# Lecture Notes: Designing a Minibinder Against a RelE/ParE Family Toxin

The target is a bacterial RelE/ParE family toxin from a type II toxin-antitoxin system.

Target sequence: MELTFSKDALKFLKKLPTKDVKRVQTKILYLLNSVEQSGLVPSGELDIKALEGEWQGFLRMRVGKIRIIFAINSELDELQIHGINFRGNAYKTLSVDHAVALKIRT

Starting binder sequence: MTNLEKMIRNYAKKSPKMRKMGEEFGKENGIEEMPEILNADDEEEFEFELEDFDGEDDLEFIFKLILWFYLLRLKSQ

Folding the sequences together gives this model.
């Protein structure tokens, strides 16, 4: 399964303190490993909720005050990180089209 | 080599500074395999898209992300 980051997600990570980046990376890798092994999002262990309405098909993971908007694309075999933002700004800039800035095969 | 190891080698080849970052990271975190990874002669290319990022500083940030993913992967094994 590939892990992809949007341009906006990477720009946000670049601005974060190193300890916060490490925390976000740990949770993203845990999410990736769980989906790879079981095919299921580990919503009992990570703070994840499915989004509704206009954002249907997206999920949101909380990491402290940070919100991570992601999707799982089964056709591409990708875990797609669409956005990373602080509380309150998570949904303002989401694009329907995922512009990939970084692709990682793990 | 794993795909992460191939990415690390490819990024380290982009500049002497990134090579040094990989070496220091391996030493700081006790990664005994890092010298073998950095010196591997692997012609396989990895796809990554950075057209929307400016300058070598963005590549260095991304390399740090890749190194941390690699370390986390090792600890989970």
């Amino acid at each position: 399964m590939e892990l992809t980051f949007s341009k906006d997600a990477l720009k946000f990570l670049k601005k974060l303190p190193t300890k916060d980046v490490k925390r976000v990376q740990t949770k993203i890798l845990y999410l990736l490993n769980s989906v790879e092994q079981s095919g299921l999002v580990p919503s009992g262990e990570l703070d994840i909720k499915a989004l509704e309405g206009e954002w249907q098909g997206f999920l949101r993971m909380r990491v402290g005050k940070i919100r991570i908007i992601f999707a799982i694309n089964s056709e591409l075999d990708e875990l797609q990180i669409h956005g990373i933002n602080f509380r309150g700004n998570a949904y303002k800039t989401l694009s329907v089209d995922h512009a990939v800035a970084l692709k990682i095969r793990t | 080599m794993t795909n992460l190891e191939k990415m690390i080698r490819n990024y380290a080849k982009k500049s002497p500074k990134m090579r040094k970052m990989g070496e220091e990271f391996g030493k700081e975190n006790g990664i005994e395999e890092m010298p073998e990874i950095l010196n591997a002669d692997d012609e396989e290319e990895f796809e990554f898209e950075l057209e929307d990022f400016d300058g070598e500083d963005d590549l260095e940030f991304i390399f740090k992300l890749i190194l941390w993913f690699y370390l986390l992967r090792l600890k989970s094994q």

Every structure and every outcome below was computed, not measured, so all statements about binding are predictions.

1. Round 1 combined three mutations in the binder: E49D, L65I and W68Q. Glu49, in a loop, only grazed the target's Val100 and Ala101. In helix 4, Leu65 made a backbone hydrogen bond to the target's Gln25 and rested against it, while Trp68 covered Lys22 and Gln25. Together the mutations were predicted to diminish binding, and the current lead stayed as it was. The model gave no reliable placement for the variant, so its new contacts are unknown. Losing the aromatic ring at 68 may have mattered, but the round cannot separate the three changes.

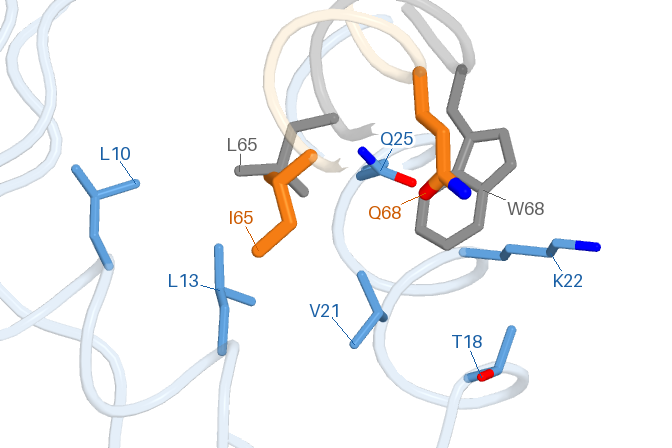
Binder mutations L65I and W68Q near target residues Val21, Lys22 and Gln25, with the old side chains gray, the new ones orange and the target's residues blue. Dashes in these pictures mark polar contacts in a single prediction; only those that persist from model to model count as bonds in the text.

2. Round 2 joined F48H, F61Y and L65I. Phe48, in a loop, had no lasting contact with the target. Phe61, in helix 4, lay against the target's Leu13 and Lys14, and Leu65 held Gln25 as before. The trio was computed to be unfavorable, leaving the current lead in place. Again the binder could not be placed with confidence. Tyrosine adds a polar hydroxyl where Phe61 met a partly greasy surface, a possible cause, though any of the three could be responsible.

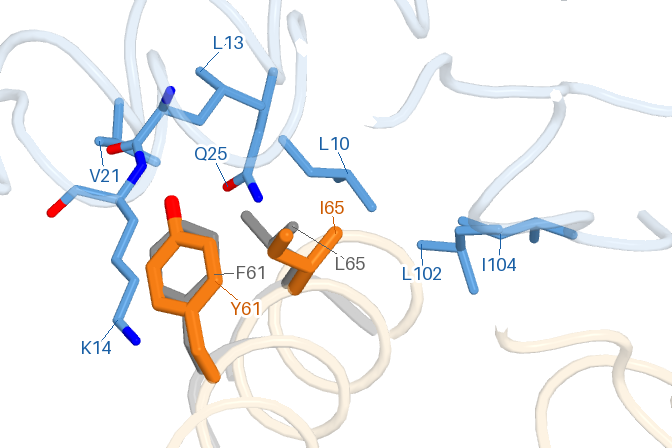
Binder mutations F61Y and L65I near target residues Leu13, Lys14 and Gln25.

3. Round 3 tested D52Q alone. Asp52, in a loop, formed a backbone hydrogen bond to the target's Lys7 and sat against that residue. The mutation was predicted to be neutral, and the current lead was kept. Gln52 preserved both contacts. That makes sense, since a hydrogen bond made by the binder's backbone can survive a change of side chain.

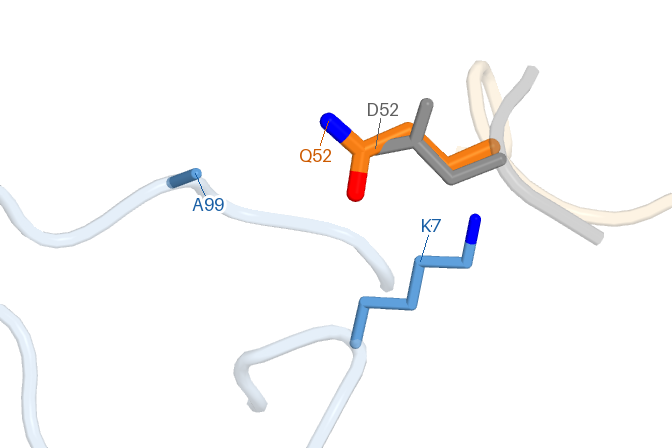
Binder mutation D52Q near target residues Lys7 and Ala99.

4. Round 4 brought together F48Y, F61H and L72V. Phe48 still had no steady partner, Phe61 covered the target's Leu13 and Lys14, and Leu72, in helix 4, lay against Gln25 and Leu29. This set was predicted to diminish binding, so the current lead did not change. His61 kept its neighbors and added a side-chain hydrogen bond to the backbone of Leu10, while Val72 kept Leu29 but lost Gln25. Valine's smaller side chain may have cost some packing, but the blame cannot be assigned to one mutation.

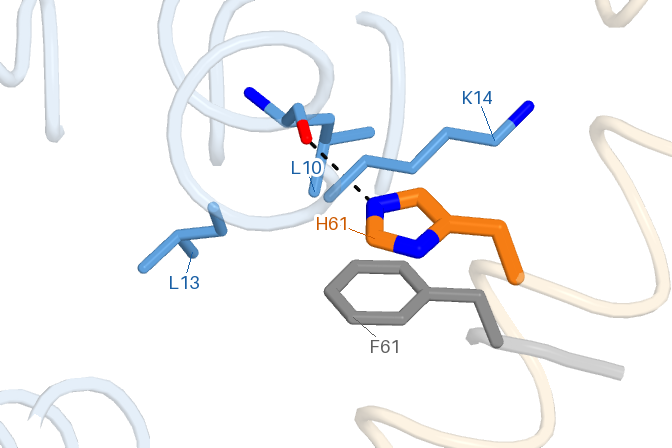
Binder mutation F61H near target residues Leu10, Leu13 and Lys14.

5. Round 5 made one mutation, P35E, in helix 3. Pro35 had no steady contact with the target. The change was computed to be neutral, and the current lead stood. Glu35 found no partner either, so the new charge probably had nothing on the target close enough to affect.

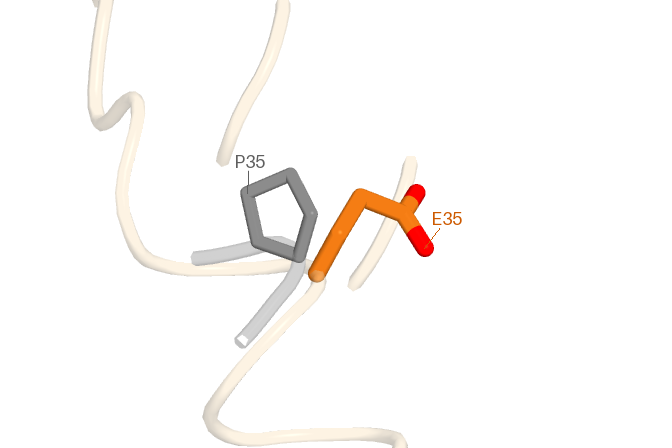
Binder mutation P35E, with no target residue close enough to be drawn.

6. Round 6 isolated position 61 with F61L. Phe61 was the helix 4 residue lying across the target's Leu13 and Lys14. On its own, the mutation was predicted to diminish binding, and the current lead remained. No dependable placement emerged for the variant. Leucine is greasy too, but it is smaller and lacks the flat ring, so it probably covers this patch less well.

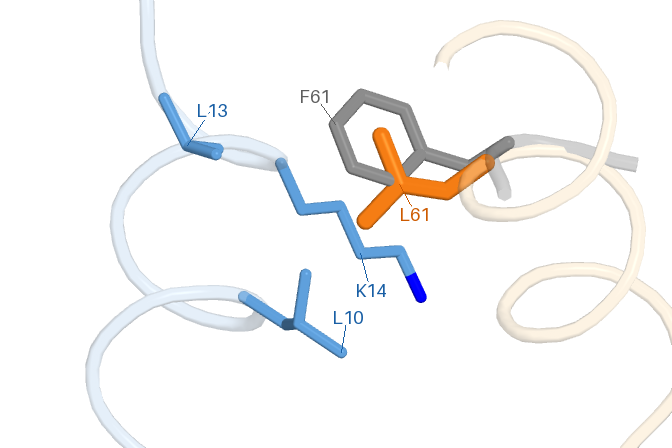
Binder mutation F61L near target residues Leu10, Leu13 and Lys14.

7. Round 7 combined N3W, D52F and F61Y. Asn3, in helix 1, touched the target's Arg105; Asp52 held Lys7 through its backbone; Phe61 covered Leu13 and Lys14. The combination was computed to be unfavorable and was not carried forward. The model could not settle the variant's position, so there are no new contacts to read. D52F replaced an acidic side chain beside a lysine with a bulky, greasy one, which may have hurt, but the three effects remain tangled.

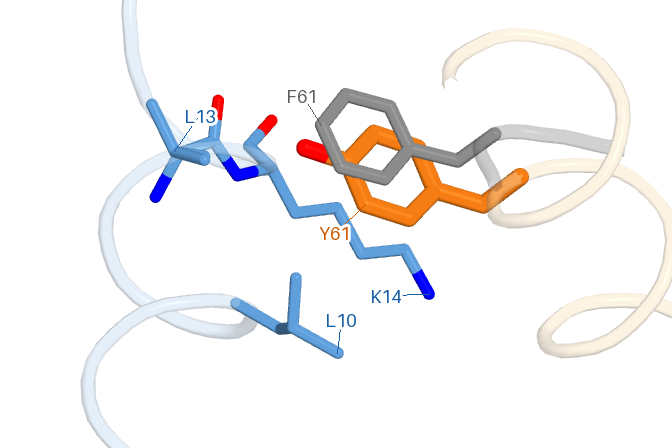
Binder mutation F61Y near target residues Leu10, Leu13 and Lys14.

8. Round 8 introduced F53L, F61Q and L72Y. Phe53, in a loop, reached the target's Lys7, Leu10, Lys11 and Ala101. Phe61 met Leu13 and Lys14, and Leu72 met Gln25 and Leu29. The set was predicted to diminish binding strongly, and the current lead was untouched. The variant had no trustworthy pose. Two aromatic rings disappeared at once, a plausible source of the loss, although L72Y may have contributed.

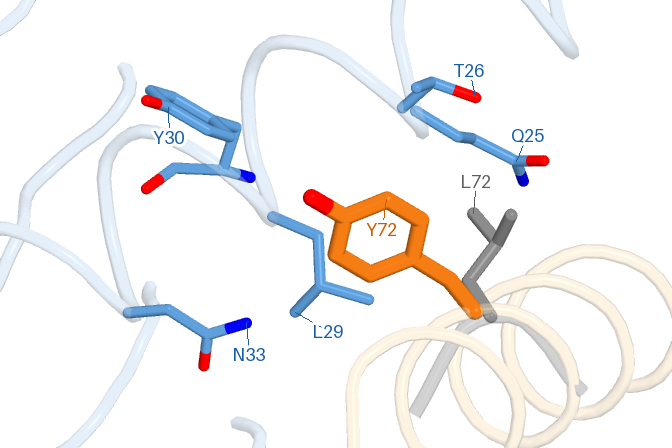
Binder mutation L72Y near target residues Gln25, Leu29 and Asn33.

9. Round 9 tested M7G alone. Met7, in helix 1, rested against the target's Ile104. The mutation was computed to be strongly unfavorable, and the current lead held. The modelled complex lost its reliable placement. Glycine has no side chain to cover Ile104 and also makes a helix more flexible, so either effect could explain the drop.

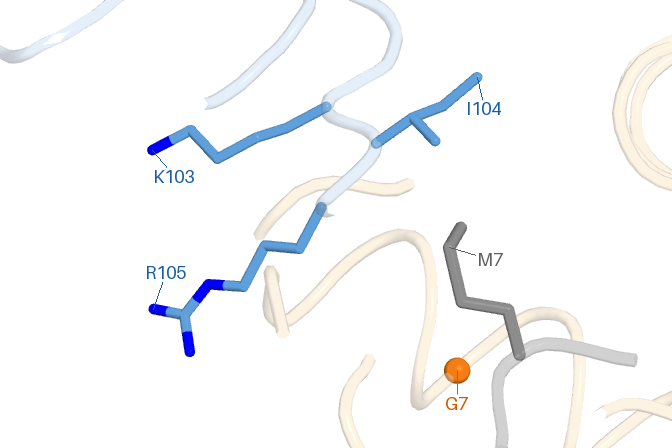
Binder mutation M7G, laid onto the earlier design's pose, near target residues Lys103, Ile104 and Arg105.

10. Round 10 returned to position 61 with F61P. As before, Phe61 lay against the target's Leu13 and Lys14. This single mutation was predicted to diminish binding strongly, so the current lead was retained. No confident position was found for the binder. Proline tends to disrupt helices, and here it would also remove the aromatic ring from the middle of helix 4.

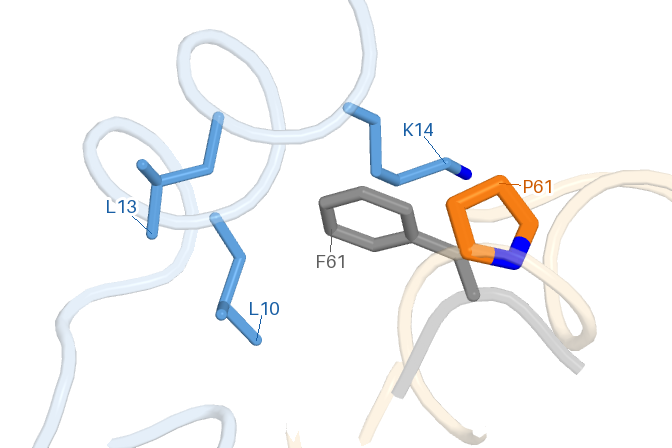
Binder mutation F61P near target residues Leu10, Leu13 and Lys14.

11. Round 11 made W68Y alone. Trp68, in helix 4, covered the target's Lys22 and Gln25. The mutation was predicted to boost binding strongly, and the design carrying Tyr68 became the current lead. Tyr68 touched the same two residues, so the contacts do not explain the size of the gain. One possibility is that a smaller aromatic ring with a polar hydroxyl suits this polar pair better than bulky tryptophan.

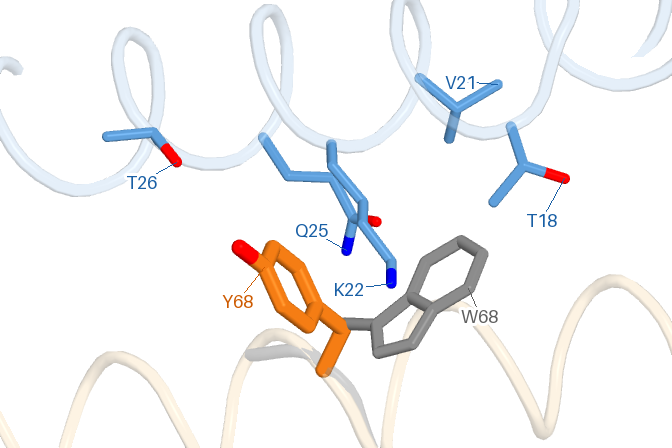
Binder mutation W68Y near target residues Val21, Lys22 and Gln25.

12. Round 12 added K6R, E49D and R73V to the Tyr68 design. Lys6, in helix 1, had no steady contact, and Glu49 only brushed Ala101. Arg73, in helix 4, hydrogen-bonded to the target's Asn33 and Thr106. Together the mutations were predicted to boost binding, and all three were carried into the new current lead. Arg6 still touched nothing lasting and Asp49 still brushed Ala101, while Val73 gave up the hydrogen bonds and lay against Leu29 and Thr106. The greasy contact with Leu29 may have helped, but the round does not isolate it.

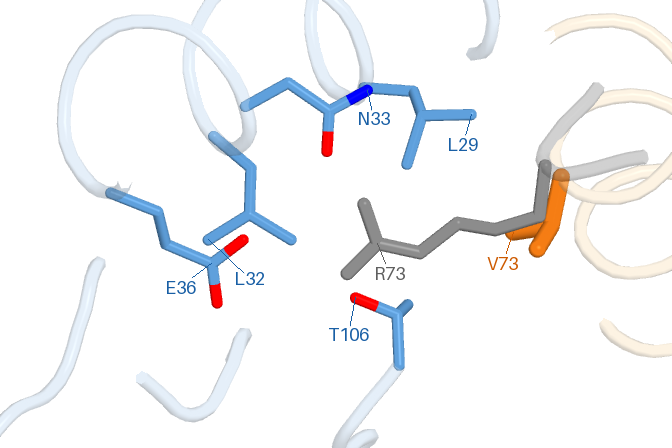
Binder mutation R73V near target residues Leu29, Asn33 and Thr106.

13. Round 13 tried L4M, F53Y and V73K on this lead. Leu4, in helix 1, lay against the target's Ile104; Phe53 covered Lys7, Leu10, Lys11 and Lys14; Val73 met Leu29 and Thr106. The result was computed to be neutral, and the current lead stayed. Met4 moved to Thr106, while the side chains of Tyr53 and Lys73 hydrogen-bonded to the backbones of Ala101 and Thr106. Phe69 also reached Ile28, and Leu72 reached Thr26. These gains may simply have offset the lost greasy contacts.

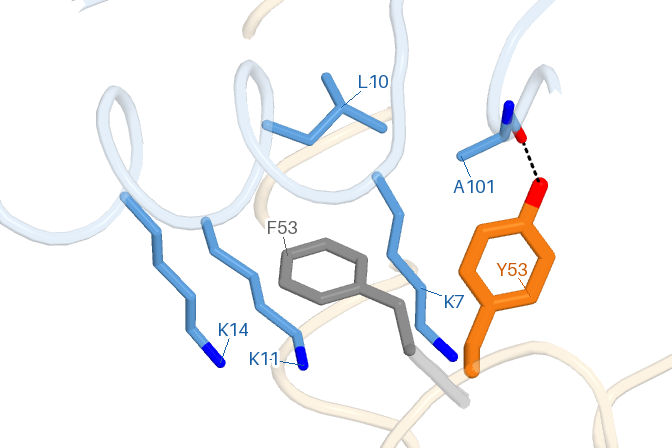
Binder mutation F53Y near target residues Lys7, Leu10, Lys11 and Ala101.

14. Round 14 made M18L in helix 2. Met18 had no steady contact with the target. The mutation was predicted to be neutral, and the current lead was unchanged. Leu18 made no contact either, as might be expected when one greasy side chain replaces another away from the interface.

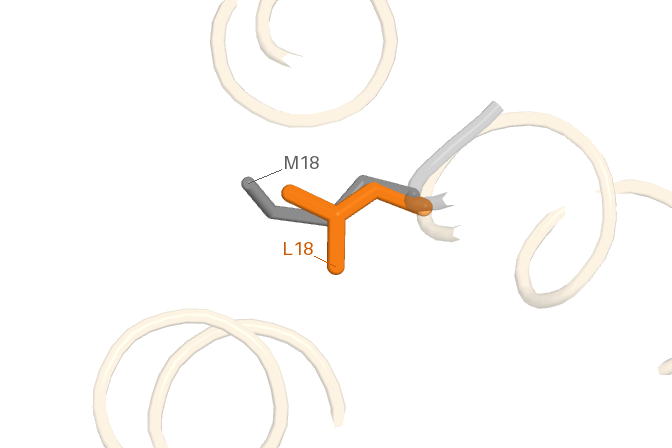
Binder mutation M18L, with no target residue close enough to be drawn.

15. Round 15 tested F53Y by itself. Phe53 spread over the target's Lys7, Leu10, Lys11 and Lys14. The mutation was computed to make no real difference, so the current lead was kept. Tyr53 exchanged those contacts for Ala101, packing there and hydrogen-bonding to its backbone through the side chain. The added polar contact may have compensated for the lost coverage.

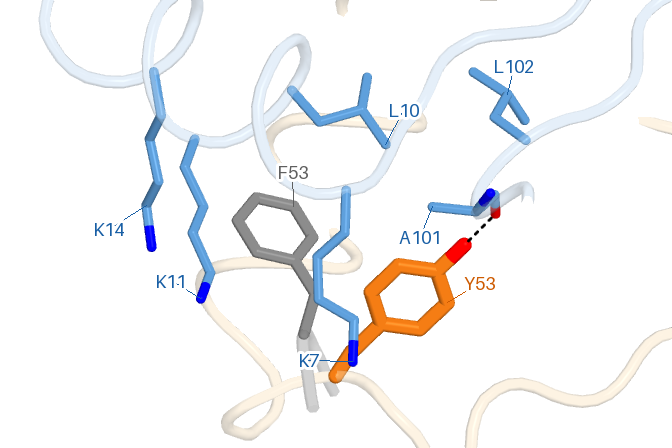
Binder mutation F53Y near target residues Lys7, Leu10, Lys11 and Ala101.

16. Round 16 tested L4M by itself. Leu4 rested against the target's Ile104. Predicted binding was about the same, and the current lead remained. Met4 kept Ile104 and also touched Thr106. Both side chains are greasy and similar in size, which probably explains why the swap was tolerated.

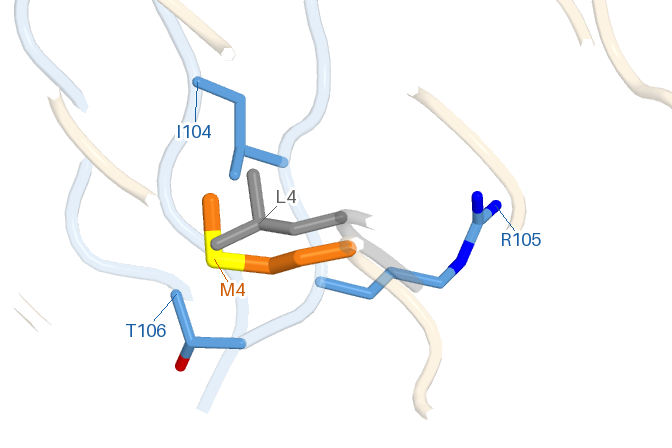
Binder mutation L4M near target residues Ile104, Arg105 and Thr106.

17. Round 17 combined N3D, F53Y and K64E. Asn3 touched the target's Arg105, Phe53 covered Lys7, Leu10, Lys11 and Lys14, and Lys64, in helix 4, had no steady partner. The trio was predicted to be neutral, and the current lead did not move. Asp3 stayed on Arg105, Glu64 touched nothing lasting, and Tyr53 lost its steady contacts, while Phe61 gained Val21. The contacts do not clearly show why the total was unchanged.

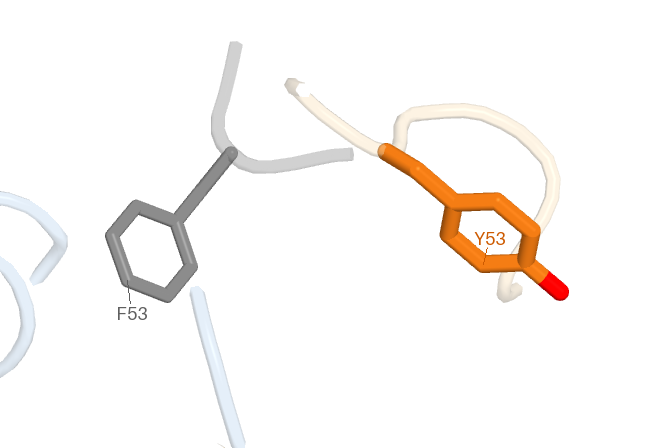
Binder mutation F53Y, with the old binder laid onto the new pose and no target residue close enough to be drawn.

18. Round 18 made F69M in helix 4. Phe69 reached the target's Leu3, Phe5, Gln25 and Ile104. The mutation was computed to be unfavorable, and the current lead stood. Met69 kept none of those contacts and touched only Leu29. Methionine is greasy but has no ring, so it probably fills this pocket less fully.

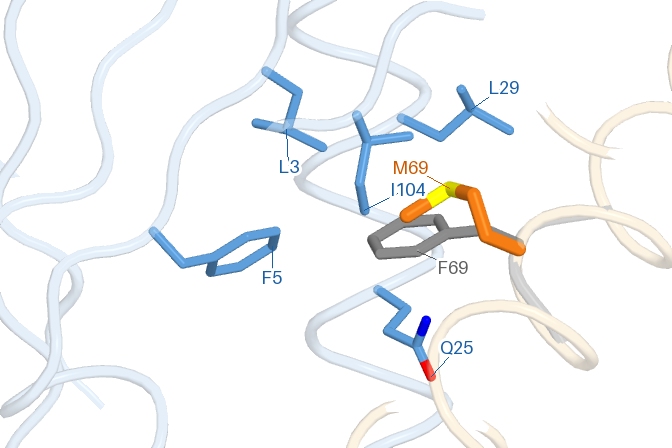
Binder mutation F69M near target residues Leu3, Phe5, Gln25, Leu29 and Ile104.

19. Round 19 tested L4D. Leu4 lay against the target's Ile104. The mutation was predicted to diminish binding strongly, and the current lead was retained. The model no longer placed the binder reliably. A negative charge is a poor replacement for a greasy side chain facing isoleucine, which is the likeliest reason.

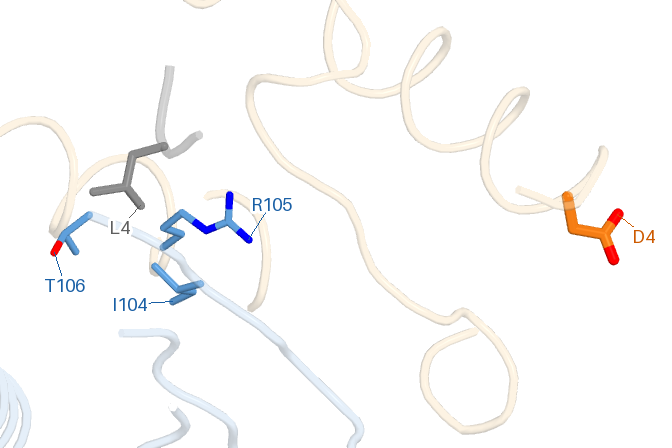
Binder mutation L4D, laid onto the earlier design's pose, near target residues Ile104, Arg105 and Thr106.

The overall best was the lead from round 12, which carries W68Y, K6R, E49D and R73V. It was predicted to bind far better than the starting design.

Final binder sequence: MTNLERMIRNYAKKSPKMRKMGEEFGKENGIEEMPEILNADDEEEFEFDLEDFDGEDDLEFIFKLILYFYLLVLKSQ

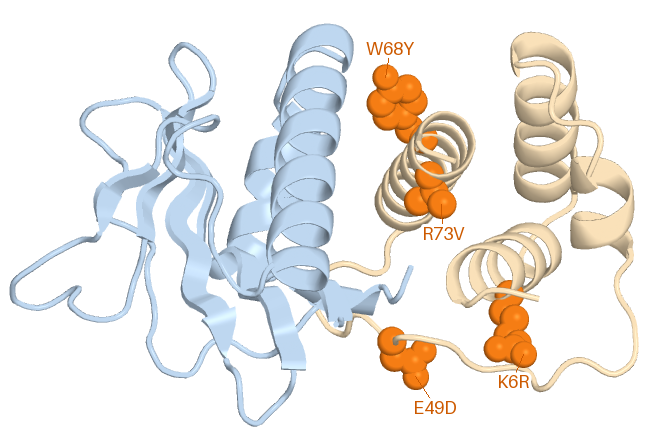
The whole final complex, with the target pale blue, the binder pale orange and the changed side chains as orange spheres.

What this target wants from a binder, according to the predictions, is a mostly greasy helical face with well-chosen aromatic residues. In helix 1, positions 4 and 7 sit against the target's Ile104. Position 4 accepted leucine or methionine but not aspartate, and position 7 should keep a side chain, since glycine was strongly unfavorable.

Helix 4 carries most of the interface. Phenylalanine is favored at 61, against Leu13 and Lys14: leucine and proline each failed alone, while tyrosine, histidine and glutamine appeared only in losing combinations. Phenylalanine is also favored at 69, where methionine lost most of the contacts. At 68, beside Lys22 and Gln25, tyrosine was clearly preferred to tryptophan. Leucine remains the safer choice at 65 and 72, though their replacements were never tested alone. Valine at 73 came with a gain, but its share is unproven, and lysine there was tolerated in a neutral combination.

The loops look more forgiving. Position 53 accepted phenylalanine or tyrosine, and position 52 accepted aspartate or glutamine beside Lys7. Asp58, which forms a salt bridge with Lys14, was never varied, so keeping it is only a sensible default. Mutations away from the interface, such as those at 18 and 35, changed little.

The predictions therefore favor keeping greasy side chains against Ile104 and aromatic rings at 61, 68 and 69, and avoiding proline within helix 4, glycine at 7 and a negative charge at 4.